Interviewer: What is the target, and where does the binder sit on it?

Designer: It is a DeoR/GlpR family DNA-binding transcription regulator from Vibrio taketomensis. The site is a set of largely hydrophobic strands bordered by loops and helices, which an 81-residue minibinder meets with a strand and two helices. All structures and outcomes here are computed, not measured, and real binding may differ.

Interviewer: The target sequence is: MFDCSTTSLCIVQELIKSEKKVTIISNSSIVNDYVKGSSLKLIMIGGIYCDDNDSYTGSIAIDLLSKFSANRAFISCPSFNLEKGLYDNSEDEAMIRHLMMKNSKQVILVVDHTKFDSFSLMKISDVDCVDILITDKKLTDDEQRICSTSNITIL

The starting binder is: GSQFKLIRKLLLFILELFEEENEDVVLVFSGSDFKPIWGAAFQFIEELKEAKKNGKSKEELKEIAEEIVEKFEEEEEEENN

Structure prediction before any mutation:
């Protein structure tokens, strides 16, 4: 007769997996409203508050963010061009987004079609720092070719 | 408009991500350009953690993702009115 040792191990492994922790790092003040009361951990990157963007930026924010590494960065930006790169509306926001991309193992860019080929003042990064592109836009043949040569997975 | 297609793609990516992850995860989210999208992502991540506990199937998780998309679609329509 087989005892329950295999079943007991599966139960212990299931309990261990159910205690997986998810940590969210963000400089957006609005993120607090979404994670409040949840089981998600939040590390809020504080600094100089920008009312127009509901975010924290500046040298203190950069210093805090630099202390962390992440598995994945989910990045959005105001302007995106596959040949020219990712662009932002301000230097302060661009610096934060750049550091988030640099300190993460995988970069997921999430942009809708309105962000393509629009104008923004400050460069965040070239496209070679992007691993995955999630977009609602149907990419042209030229855009698909650029993603392929830059090792960007399109979703 | 097409933000709901974007949200759906994001949630399905997160589903695949969580099926592959066995350890604690640290995720960074940039600023507030996509308020509804980040909200949908966080809500779905919480559902994924509970689903592991409750043994939900992948198909049940996809249905939960679609319910989240529909909820944000309803909220967007109300804000535009």
């Amino acid at each position: 007769m087989f005892d329950c040792s295999t079943t007991s191990l599966c139960i212990v492994q299931e309990l261990i997996k159910s205690e997986k922790k998810v940590t969210i790092i963000s400089n957006s003040s609005i993120v607090n409203d979404y994670v409040k009361g949840s089981s998600l951990k939040l590390i809020m990157i504080g600094g100089i508050y920008c009312d127009d963007n509901d975010s924290y930026t500046g040298s203190i924010a950069i210093d805090l963010l630099s202390k962390f590494s992440a598995n994945r960065a989910f990045i959005s930006c105001p302007s995106f061009n596959l040949e020219k790169g990712l662009y932002d509306n301000s230097e302060d926001e661009a610096m934060i987004r750049h550091l988030m991309m640099k300190n993460s193992k995988q970069v997921i860019l999430v942009v809708d079609h309105t962000k393509f080929d629009s104008f923004s003042l400050m460069k965040i990064s070239d496209v070679d720092c992007v691993d995955i592109l999630i977009t609602d836009k149907k990419l042209t043949d030229d855009e698909q070719r650029i993603c392929s040569t830059s090792n960007i997975t399109i979703l | 408009g097409s933000q709901f297609k974007l949200i759906r793609k994001l949630l399905l990516f997160i589903l695949e991500l969580f099926e592959e992850e066995n350890e604690d995860v640290v995720l960074v989210f940039s600023g507030s350009d996509f308020k509804p999208i980040w909200g949908a992502a966080f809500q779905f991540i919480e559902e994924l953690k509970e689903a592991k506990k409750n043994g939900k199937s992948k198909e049940e998780l996809k249905e939960i993702a679609e319910e989240i998309v529909e909820k944000f679609e309803e909220e967007e329509e109300e804000e535009n009115n």

What happens with tyrosine in place of Leu10, in the binder's first helix?

Designer: Predicted binding is weaker. Leu10 rests against the target's Phe74. Tyrosine keeps that contact and reaches target Val110, but binder Trp38 loses both of those partners and binder Ile14 loses Phe74. The larger ring probably crowds its neighbours.

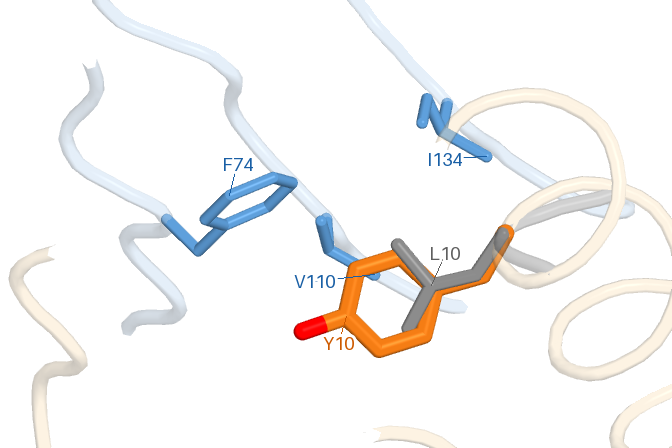
Tyrosine (orange) in place of binder Leu10 (gray), with target Phe74, Val110 and Ile134 in blue. These views use one predicted model apiece and draw its polar contacts as dashes; the description keeps to bonds found in a majority of the models.

Interviewer: And asparagine in place of Phe18, further along that helix?

Designer: Predicted affinity is about the same, so the starting design remains the running best. Phe18 lies against the target's Lys20 and Val22, whereas asparagine only grazes Lys20. Binder Val25 picks up a contact with that lysine, which may offset the loss.

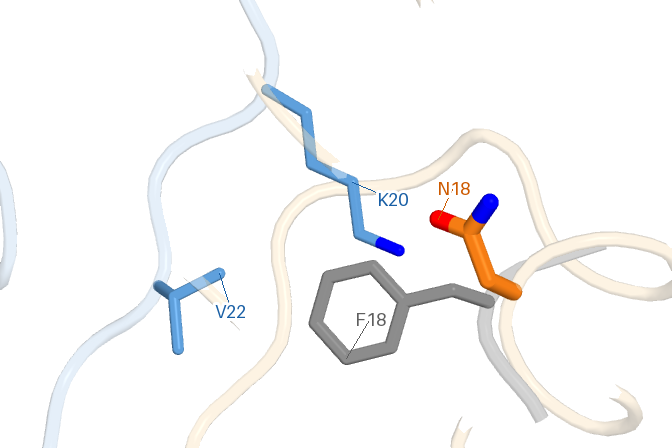
Asparagine in place of binder Phe18, with target Lys20 and Val22.

Interviewer: What about aspartate in place of the binder's Leu10?

Designer: That is predicted to bind far worse. Leucine covers the target's Phe74, but the aspartate variant has no reliable pose from which to read contacts. A likely cause is the cost of burying a negative charge among hydrophobic side chains.

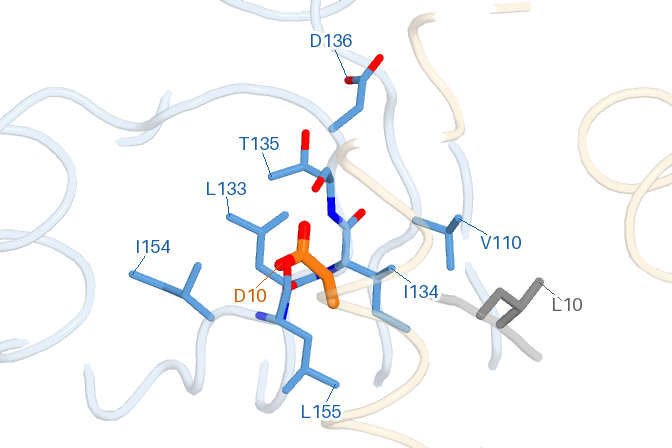
Aspartate in place of binder Leu10, laid onto the earlier design's pose, with target residues including Val110, Ile134 and Leu155.

Interviewer: On the binder's strand, how does leucine in place of Val25 fare?

Designer: Predicted binding is stronger, and this becomes the running best. The backbone hydrogen bonds to target Lys21 and Thr23 remain, while the side chain trades target Val22 for Asn71. Binder Leu27 now touches Val22, so the longer side chain seems to extend the packing without leaving that valine uncovered.

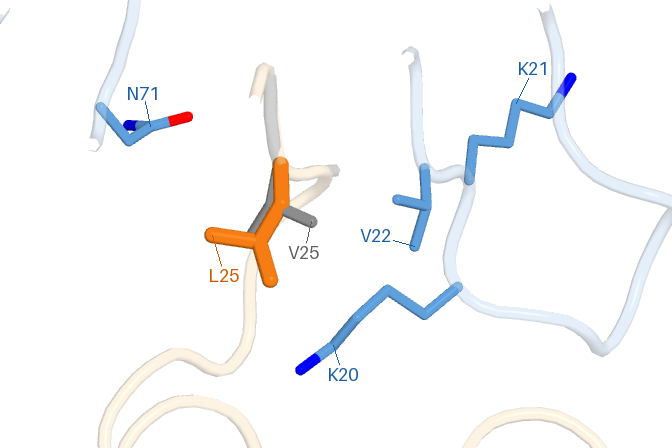
Leucine in place of binder Val25, with target Lys20, Lys21, Val22 and Asn71.

Interviewer: With Leu25 carried forward, what does phenylalanine in place of Leu27 do?

Designer: Predicted affinity falls sharply. At this strand position both residues touch the target's Val22, Ile24, Arg72 and Phe74 and pair with the backbone of its Thr23 and Ile25. Elsewhere, binder Leu25 loses target Asn71, and binder Gly31 loses a hydrogen bond to target Arg97. The ring may be too bulky, though the contacts hardly explain so large a fall.

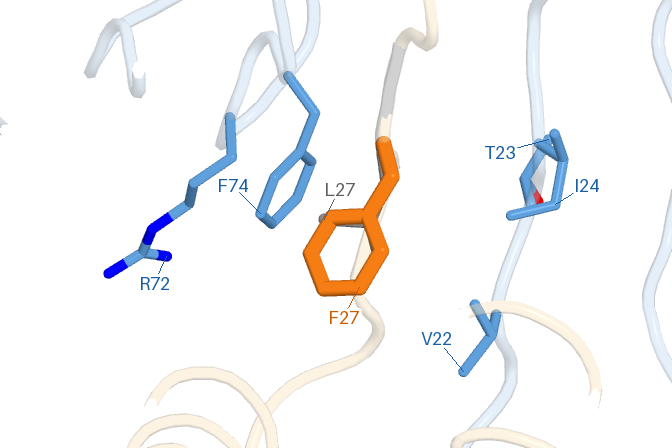
Phenylalanine in place of binder Leu27, with target Val22, Ile24, Arg72 and Phe74.

Interviewer: What comes of leucine in place of Asp24, in the loop before the binder's strand?

Designer: It is expected to hurt. Aspartate both touches the target's Lys21 and hydrogen bonds to its backbone. Leucine keeps the touch, but its side chain cannot make the bond, which suggests that a polar group is useful here.

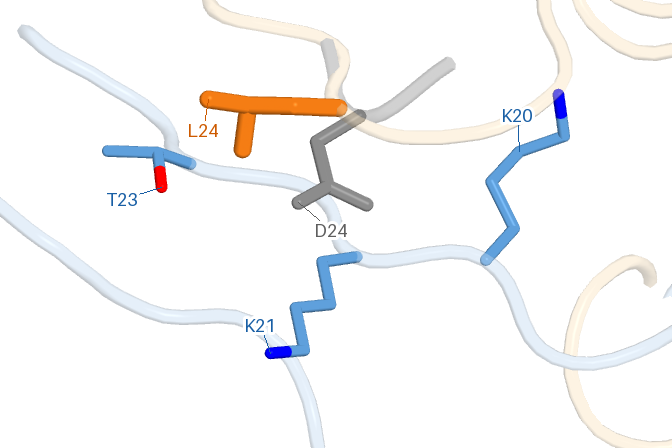
Leucine in place of binder Asp24, with target Lys20, Lys21 and Thr23.

Interviewer: Back in the binder's first helix, what about leucine in place of Phe13?

Designer: The design is predicted to bind worse. Phe13 spans the target's Phe74, Ile108, Ile132, Ile134 and Leu155, and leucine no longer reaches Phe74 or Ile134. Being hydrophobic is apparently not enough for a patch this broad, which the ring covers more fully.

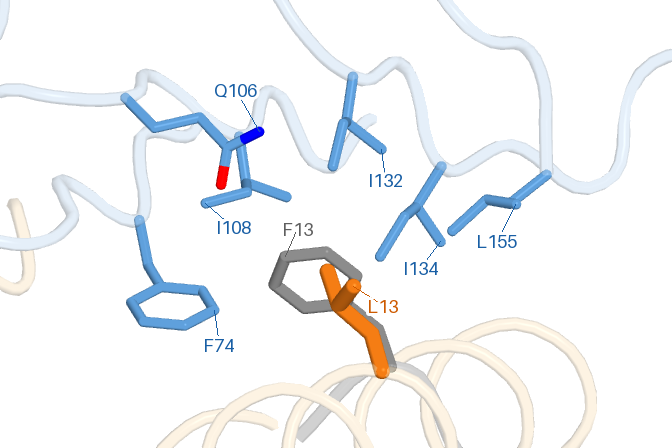
Leucine in place of binder Phe13, with target Phe74, Ile108, Ile132, Ile134 and Leu155.

Interviewer: And phenylalanine in place of Leu6, in the same helix?

Designer: Predicted binding is essentially unchanged, and the mutation is not kept. Leu6 sits against the target's Val110, Val111, Asp112, Ile134 and Thr135. The ring exchanges Val111 for Asp136 and retains the rest, so this spot seems to accept extra bulk without rewarding it.

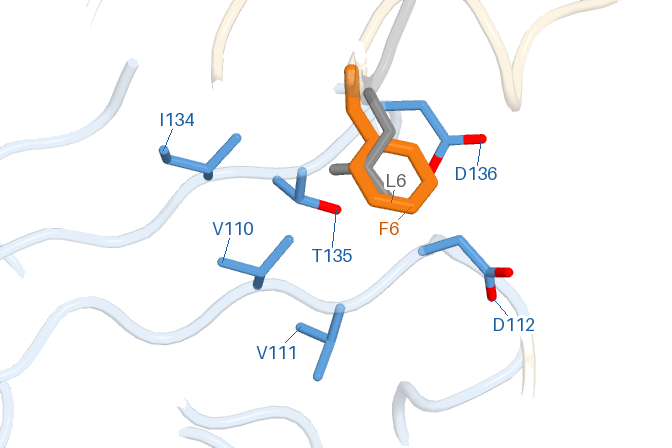
Phenylalanine in place of binder Leu6, with target Val110, Val111, Asp112, Ile134, Thr135 and Asp136.

Interviewer: In the binder's second helix, what follows from aspartate in place of Glu46?

Designer: It is predicted to impair binding. Both acids hydrogen bond to the side chain and backbone of target Ser39, but the packing shifts from Ser39 to Ser38. With the charge unchanged, the shorter side chain may make those bonds with poorer geometry, although the contacts do not settle that.

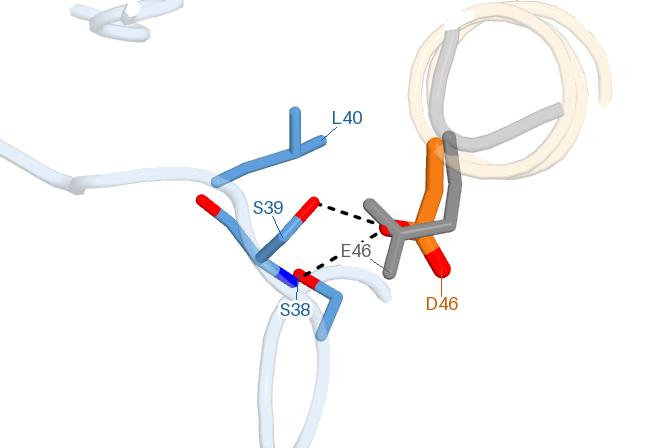
Aspartate in place of binder Glu46, with target Ser38, Ser39 and Leu40.

Interviewer: How does the trial with isoleucine in place of binder Leu10 turn out?

Designer: Predicted affinity falls. Isoleucine meets the target's Val110 and Ile134 instead of Phe74, and binder Ile14 also comes away from Phe74. Taken with tyrosine and aspartate, this suggests that the position needs leucine's shape as well as its hydrophobicity.

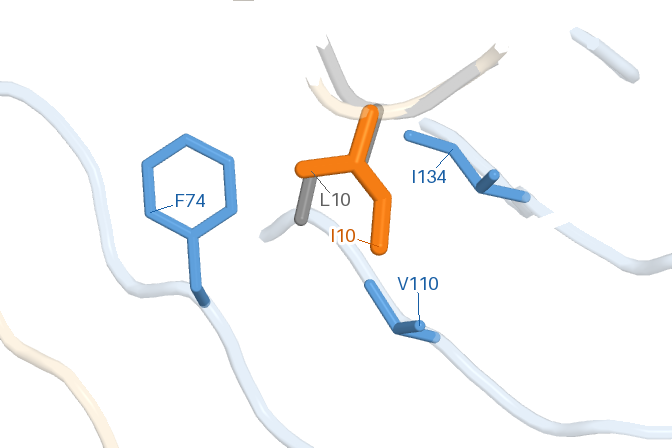
Isoleucine in place of binder Leu10, with target Phe74, Val110 and Ile134.

Interviewer: What about proline in place of Val26, in the binder's strand?

Designer: Predicted binding is much weaker. Valine lies against the target's Ile25 and Ala70 and hydrogen bonds to Asn71 through its backbone. Proline loses Ile25 and part of that bonding, and binder Leu27 loses target Val22 and Ile24. Proline has a constrained backbone and no amide hydrogen, so it probably distorts the strand.

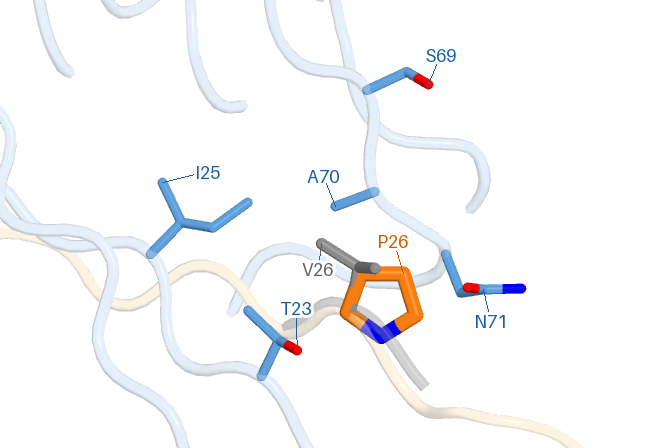
Proline in place of binder Val26, with target Thr23, Ile25, Ala70 and Asn71.

Interviewer: One residue along, what does asparagine in place of Leu27 do?

Designer: It is expected to hurt a great deal. The backbone pairing survives, but of leucine's side-chain partners on the target, Val22, Ile24 and Arg72 are lost and only Phe74 remains. Since phenylalanine also fares badly, this pocket appears to need a nonpolar side chain of moderate size.

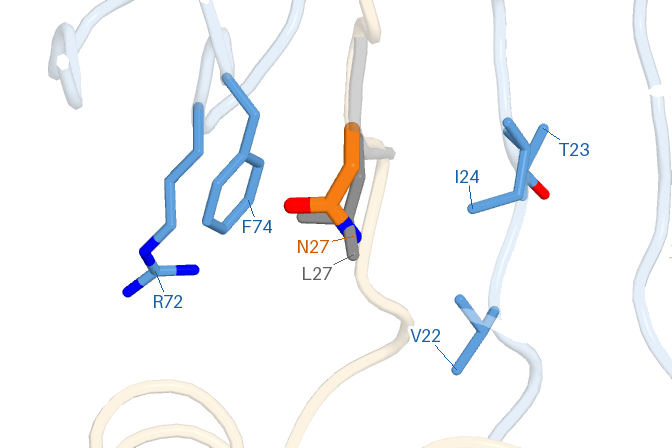
Asparagine in place of binder Leu27, with target Val22, Ile24, Arg72 and Phe74.

Interviewer: And arginine in place of Phe29, at the end of that strand?

Designer: This variant is predicted to bind far worse. Phe29 nestles against the target's Ile24 and Phe74, with backbone hydrogen bonds to Ile25 and Ser26. Arginine gives those up and merely brushes target residues such as Asn27, Arg97 and Met100. Its charge presumably keeps it out of the hydrophobic space that the ring fills.

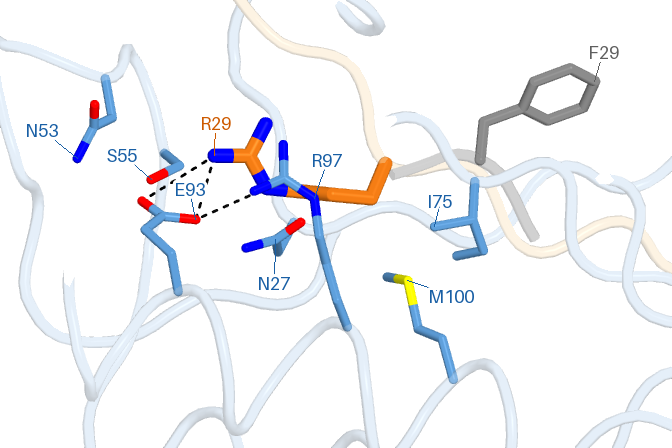
Arginine in place of binder Phe29, with target residues including Asn27, Glu93, Arg97 and Met100.

Interviewer: In the binder loop that follows, what happens with proline in place of Gly31?

Designer: Predicted affinity rises, and Pro31 joins Leu25 in the running best. Glycine offers only a backbone hydrogen bond to target Arg97. Proline preserves it and adds packing against the target's Asn27 and Ser28. It may also stiffen the loop in a shape that suits the site.

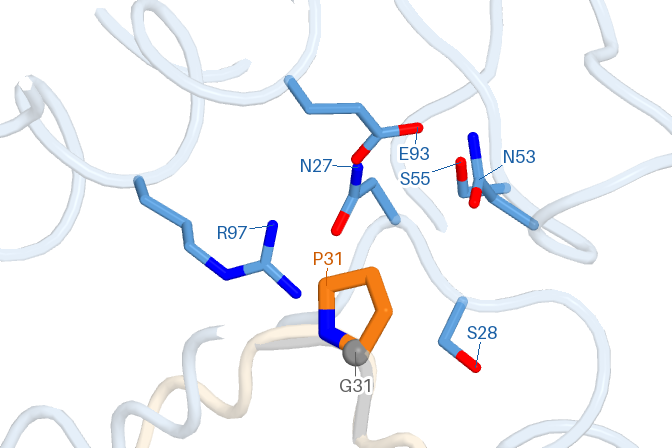
Proline in place of binder Gly31, with target residues including Asn27, Ser28 and Arg97.

Interviewer: On that design, what about asparagine in place of the neighbouring Ser30?

Designer: It is predicted to impair binding severely. Serine fits against the target's Ile75 and Arg97 and hydrogen bonds to the backbone of Ser76. Asparagine forms hydrogen bonds to target Asn27 and Arg97 but loses Ile75 and Ser76, and binder Gln3 loses target Asp112. The new bonds apparently cannot replace the close fit of a small side chain.

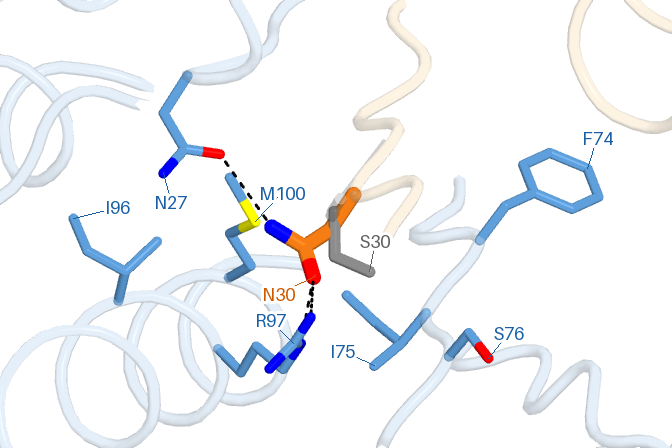
Asparagine in place of binder Ser30, with target Asn27, Ile75, Ser76, Arg97 and Met100.

Interviewer: What does valine in place of Ile37 do in the binder's second helix?

Designer: Predicted affinity holds about level, so isoleucine stays. Either residue makes only glancing contact with target Val110, which probably leaves little to gain or lose by trimming a carbon.

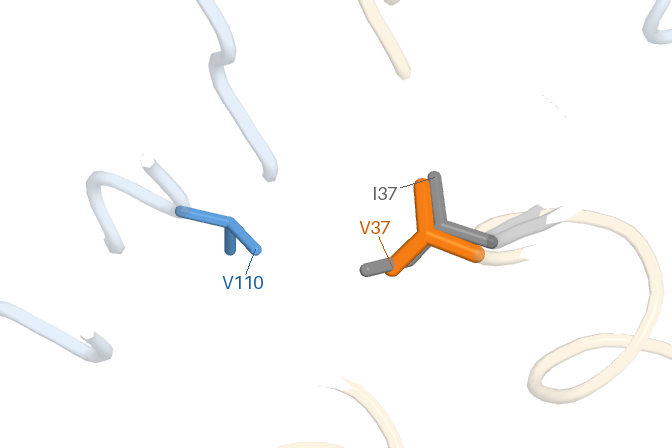
Valine in place of binder Ile37, with target Val110.

Interviewer: Which design comes out best overall?

Designer: The one with leucine in place of Val25 and proline in place of Gly31. It is predicted to bind far better than the starting design, and its interface is modelled with confidence.

Its sequence is: GSQFKLIRKLLLFILELFEEENEDLVLVFSPSDFKPIWGAAFQFIEELKEAKKNGKSKEELKEIAEEIVEKFEEEEEEENN

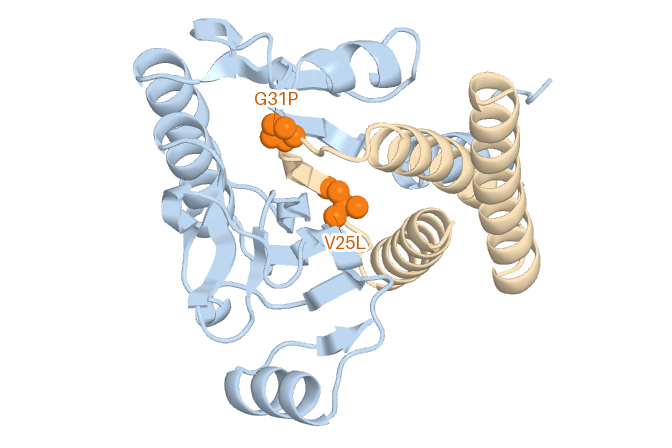
The whole final complex, with the target pale blue, the binder pale orange and the binder's Leu25 and Pro31 side chains as orange spheres.

Interviewer: So what does this target want from a binder?

Designer: The predictions favor a binder strand that pairs with the target's backbone on both sides, along Lys21 to Ile25 and Asn71 to Phe74. On that binder strand they favor leucine at 25 and 27, valine over proline at 26, and phenylalanine over arginine at 29. In the adjoining loops they prefer a hydrogen-bonding Asp24, a small Ser30 and a rigid Pro31.

From the helices, they favor hydrophobic cover for the target's Phe74, with binder Leu10 supplying the shape and Phe13 the reach, while the longer acid, Glu46, meets target Ser39. Binder positions 6, 18 and 37 tolerate the mutations tried.

The largest predicted losses mark what to avoid in the binder: charge at 10 or 29, an aromatic or polar residue at 27, proline within the paired strand, and a larger side chain at 30.